The starting design was a nanobody directed at an acyl-CoA synthetase sequence from Acetobacter.

Target sequence: MPHLFRTLGLFCATITATPALAQDTPPATSAQMYTGSMAGGQGTLKLVQTGDETFAEVSVVGDTCAGSAEGAAARHGTTWVVTTDPEYNGQSCRITFRMGAHGVIGSEEQNCAPYHNGACAFTHAQLARTAQ

Starting nanobody: QVQLQESGGGLVQAGGSLRLSCAASGNIRRALLIGWYRQAPGKEREFVAGILWFGITLYADSVKGRFTISRDNAKNTVYLQMNSLKPEDTAVYYCAVIRPGPGGSGSSRMYWGQGTQVTVSS

Residues are numbered sequentially along each chain, and all mutations are in the binder. Every complex described here was modelled, so the binding outcomes are predictions rather than measurements.

CDR2 lay against the target's strands, with binder L52 on target S59, W53 on target E70, and F54 across target E57, S68 and E70. In CDR1, R30 formed a salt bridge with target E87, while L32 touched target Y115 and made a backbone hydrogen bond to target S68. CDR3 residues G101 and S108 bonded through their backbones to target P114 and H116, respectively. Framework residues Y37 and F47 covered the target stretch from V61 to D63.

Each design was built on, and compared with, the best one so far, called the template.

## Design 1: L33Y and G106L

Together, L33Y and G106L were predicted to diminish binding. In CDR1, L33 had rested on target A66, while G106 in CDR3 had grazed target A113 and P114. Both replacements added bulk and may have crowded the interface, but the variant could not be placed reliably. Neither mutation was kept.

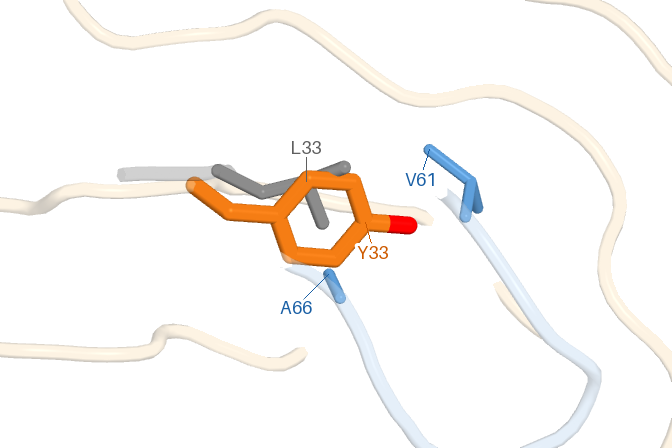
L33Y is shown near target V61 and A66, with the old side chain gray, the new one orange and target residues blue. Here and below, any dashes link polar atoms that lie close in one sampled model; the text goes by what most predictions agree on, which may be fewer bonds.

## Design 2: F54I and P100R

With F54I and P100R, the modelled interface deteriorated, and the template stayed unchanged. The pair removed an aromatic ring from target E57, S68 and E70, and a CDR3 proline from target Y88. Lost packing or a looser loop could have been responsible, although the new contacts were uncertain.

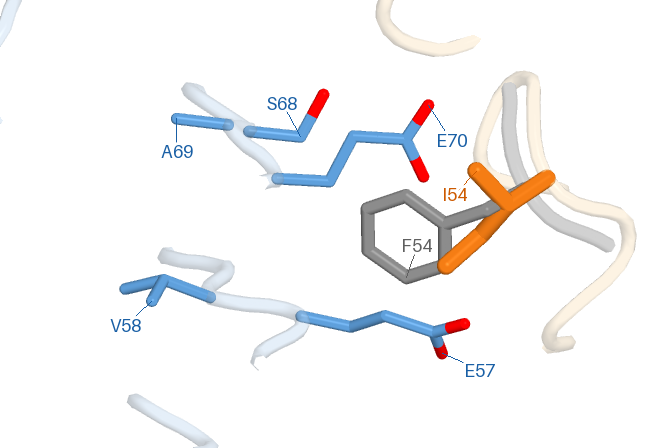
F54I is overlaid on the template's pose near target E57, S68 and E70.

## Design 3: L58G and P100E

The predicted effect of L58G with P100E was negative, and both were dropped. Binder L58 had only brushed target T44, S59 and V61, and no dependable pose emerged for the variant. Opposite charges at binder position 100 had now both accompanied losses, suggesting a role for proline's ring against target Y88, though neither was tested alone.

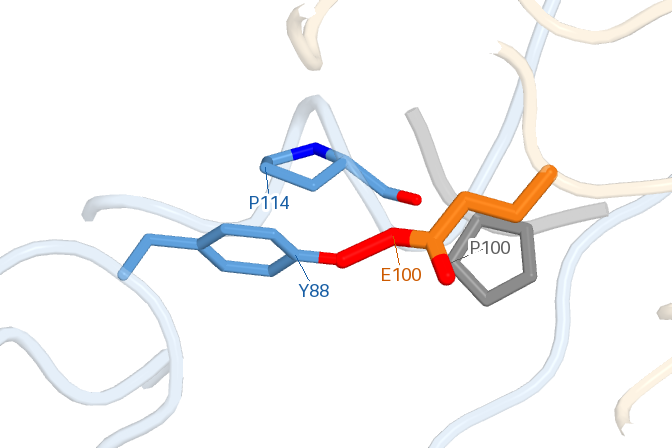
P100E is shown with target Y88 and P114.

## Design 4: F54R

F54R was predicted to boost binding greatly. Phenylalanine had covered target E57 and E70 without offsetting their negative charges. Arginine still lay against both and added a salt bridge to E70, the likely source of the gain. Binder W53 loosened its contact with target E70, while CDR3 gained contacts with target C65 and N117. This design became the template.

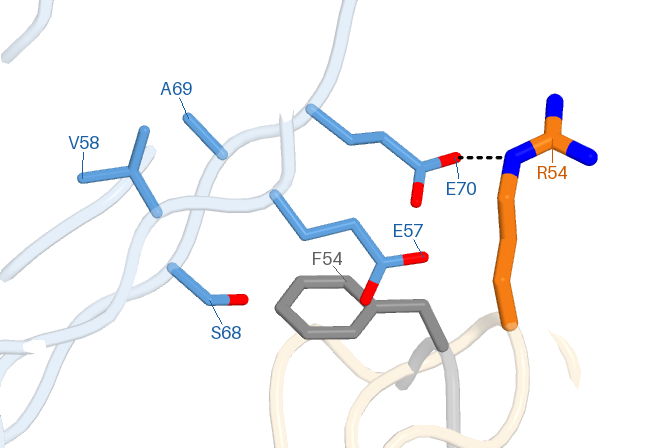
F54R is shown beside target E57, S68 and E70.

## Design 5: L32H, L52Y, S107W and M110V

Combining L32H, L52Y, S107W and M110V was expected to reduce affinity sharply. The two leucines had contacted target Y115 and S59, respectively, and binder S107 and M110 had both met target N117. With so many changes and no trustworthy pose, the loss could not be assigned to one mutation. All were discarded.

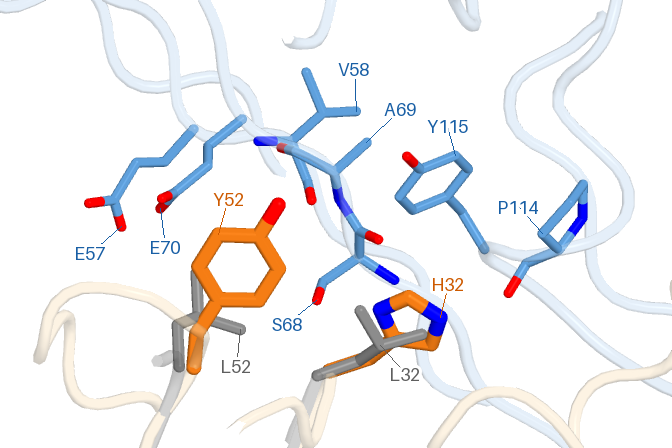
L52Y and L32H are overlaid on the template's pose near target E57, S68 and Y115.

## Design 6: G101S and S107G

G101S and S107G had a strongly negative predicted effect and were not retained. Binder G101 had bonded to the backbone of target P114, and binder S107 had leaned on target N117. Relocating a glycine, the most flexible residue, may have reshaped CDR3, but the model was too uncertain to show this.

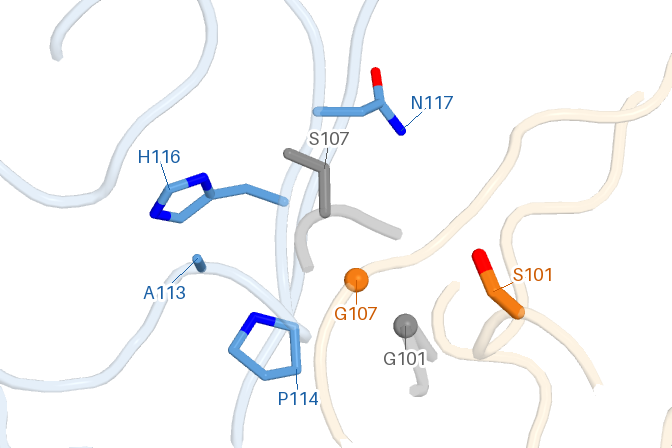
S107G and G101S are overlaid on the template's pose beside target P114, H116 and N117.

## Design 7: R109E

R109E was predicted to diminish binding, so arginine stayed. It had only skimmed target N117, and glutamate made no lasting target contact. However, binder S108 lost its hydrogen bond to target N117, and binder M110 left target C65. The charge reversal seemed to act indirectly, by unsettling its neighbours.

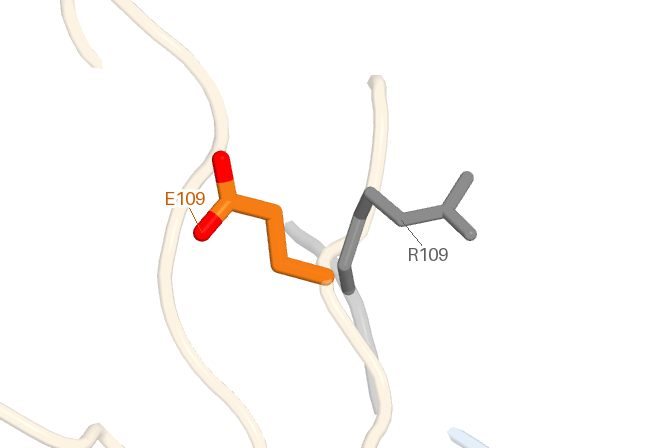
R109E is shown with the template overlaid on the new pose and no target residue close enough to draw.

## Design 8: P102R and G106Y

After P102R and G106Y, the modelled interface deteriorated severely. The proline had lightly touched target Y88, and the glycine target A113 and P114. Such slight contacts explained little, and the variant's position was unresolved. Large side chains may have disturbed the shape of CDR3. The template stood.

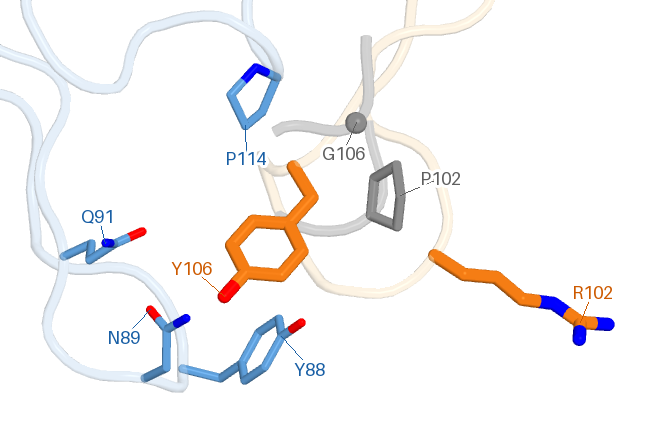
G106Y and P102R are overlaid on the template's pose near target Y88, N89 and P114.

## Design 9: L52Y

On its own, L52Y was expected to reduce affinity greatly, and it was rejected. Leucine had sat against target S59, whereas tyrosine yielded no reliable pose. Its larger, rigid ring probably fitted poorly against the strands, which might also have been enough to account for design 5.

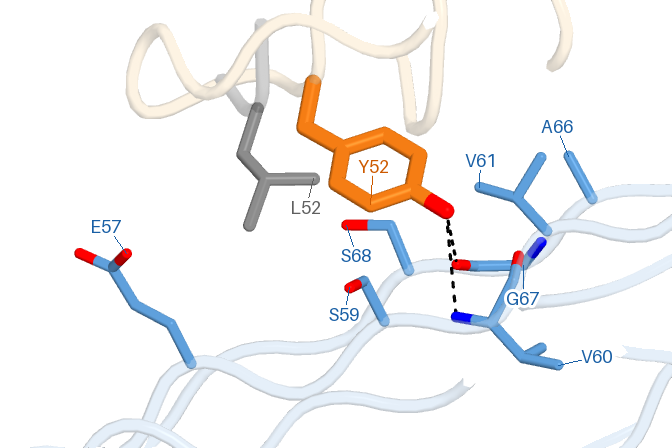
L52Y is shown with target S59, V61 and S68.

## Design 10: W53R and R99M

With W53R and R99M, the modelled interface improved greatly, giving a new template. Tryptophan had by then hardly reached target E70, but arginine formed a salt bridge with it. Binder position 99 had no stable target contact before or after. The added charge pairing was the likelier cause, although an indirect contribution from R99M could not be excluded.

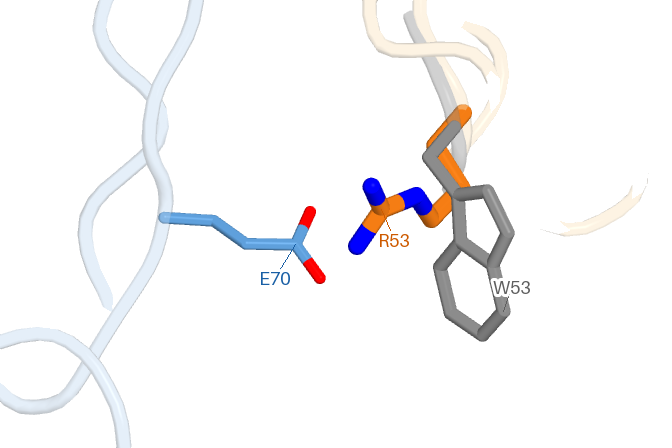
W53R is shown beside target E70.

## Design 11: L32F, R53E, L58V and S107T

The set L32F, R53E, L58V and S107T was predicted to diminish binding severely. Glutamate at binder position 53 gave up the salt bridge to target E70 and presumably repelled that residue. The pose shifted, with binder F32 meeting target H116 and N117 instead of S68 and Y115. Binder T107 lost touch with target N117, while V58 in CDR2 remained peripheral. New packing on target V61 and A66 apparently did not compensate, and nothing was carried forward.

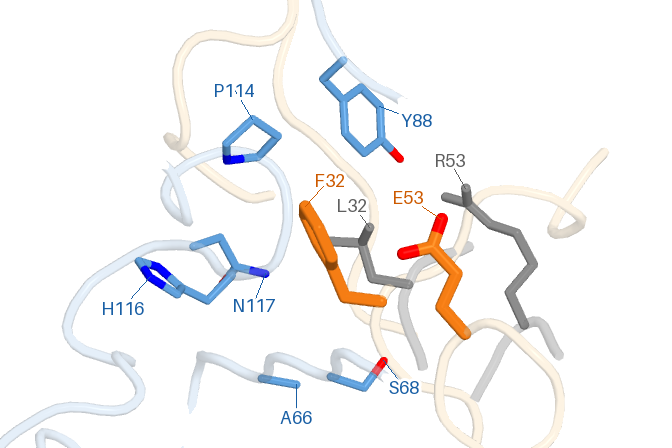
L32F and R53E are shown near target S68, H116 and N117, with the template overlaid on the new pose.

## Design 12: L32S and L58V

For L32S with L58V, the predicted effect was strongly negative, leaving the template unchanged. Serine hydrogen-bonded to target N117 but lost leucine's contacts with target S68 and Y115. Binder Y37 and R54 also lost contacts. Because binder position 58 touched the target only lightly either way, removing the hydrophobic side chain from target Y115 seemed the more plausible cause.

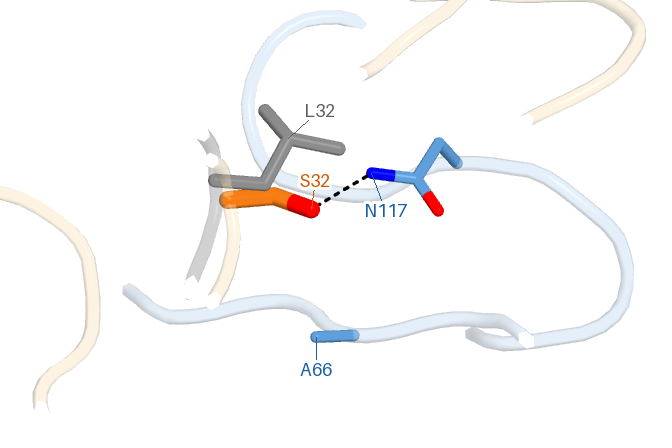
L32S is shown near target A66 and N117, with the template overlaid on the new pose.

## Design 13: L52F and P102M

L52F and P102M were expected to reduce affinity substantially, and neither was adopted. Phenylalanine kept the contact with target S59 and reached target S68, which lost its hydrogen bond to binder L32. Methionine gave up proline's faint contact with target Y88. Taken with L52Y, this suggested that binder position 52 had little room for a ring, though P102M may have contributed.

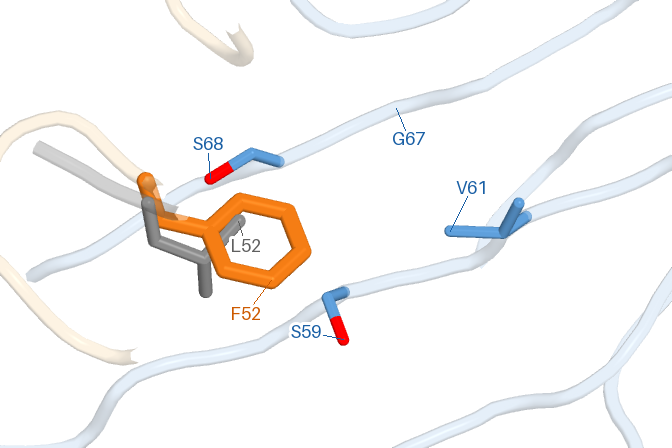
L52F is shown among target S59, V61, G67 and S68.

## Design 14: L33V and S108A

L33V with S108A was expected to enhance affinity, and both entered the template. Binder L33 had been only grazing target V61, whereas the shorter valine settled on target A66 and G67. Alanine lost serine's side-chain hydrogen bonds but kept the backbone bond to target H116 and added one to target A113. Binder F47 also gained a backbone hydrogen bond to target D63. Smaller side chains may have allowed a closer fit, but neither mutation was isolated.

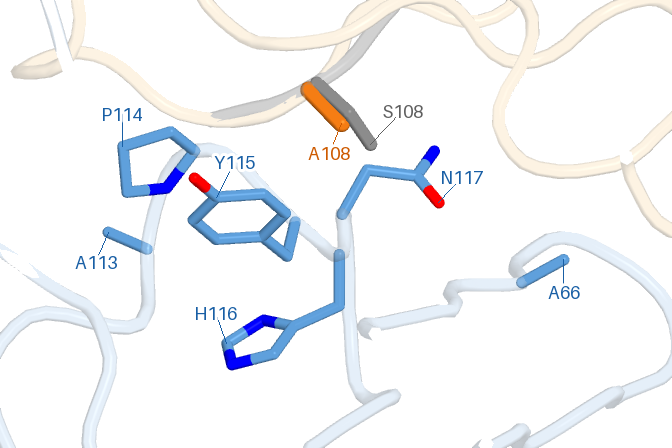
S108A is shown with target A113, H116 and N117.

## Design 15: I34L, I56T, G104S and S107P

Together, I34L, I56T, G104S and S107P were predicted to boost binding, and all were kept. Threonine replaced isoleucine's packing on target K46 and E57 with a hydrogen bond to E57, plausibly a better match for that charged surface. Binder S104 lay against target Y88, where glycine had bonded to target N89, and binder P107 rested on target N117. Binder position 34 made no steady contact in either form. Some contacts disappeared, including the hydrogen bonds to target S68 and A113, and the gain could be credited only to the whole set.

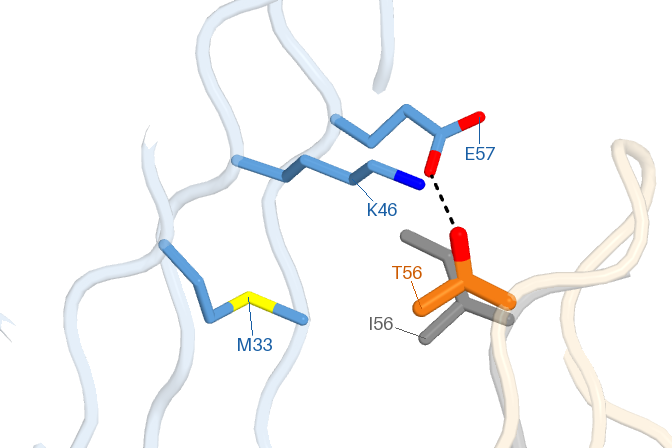
I56T is shown near target M33, K46 and E57.

## What the predictions favored

Design 15 was the best overall, with predicted binding far better than at the start. It carried L33V, I34L, W53R, F54R, I56T, R99M, G104S, S107P and S108A.

Final nanobody: QVQLQESGGGLVQAGGSLRLSCAASGNIRRALVLGWYRQAPGKEREFVAGILRRGTTLYADSVKGRFTISRDNAKNTVYLQMNSLKPEDTAVYYCAVIMPGPGSSGPARMYWGQGTQVTVSS

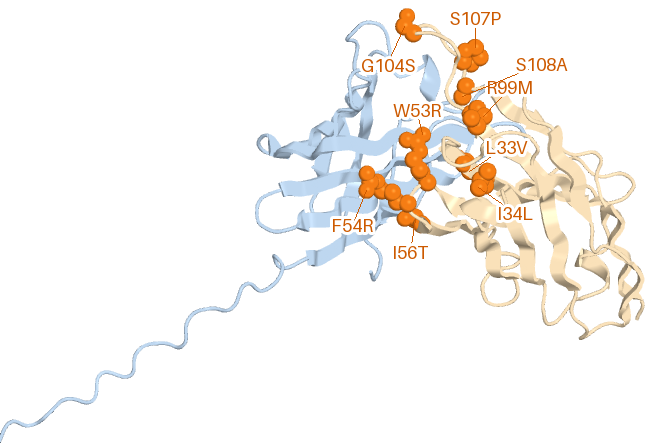
The final complex is shown with the target pale blue, the binder pale orange and the mutated side chains as orange spheres.

Above all, the predictions favored positive charge in CDR2 facing target E70. Arginine at binder position 54 was supported by a single mutation, and arginine at 53 by a paired one. Nearby, they favored aliphatic side chains of modest size: binder L52 on target S59 and, less certainly, L32 on target Y115 and V33 on target G67. A small polar residue at binder position 56 appeared to suit target E57. Framework Y37 and F47 also carried the interface but were never varied.

In CDR3, the favored designs kept P100, G101, P102, G106 and R109, with a small residue at 108, and preserved backbone bonds to target P114 and H116. The predictions argued most directly against an aromatic ring at binder position 52 and glutamate at 109. From combined mutations, they also cautioned against an acidic residue at 53, replacing L32, and bulky side chains at 102 or 106.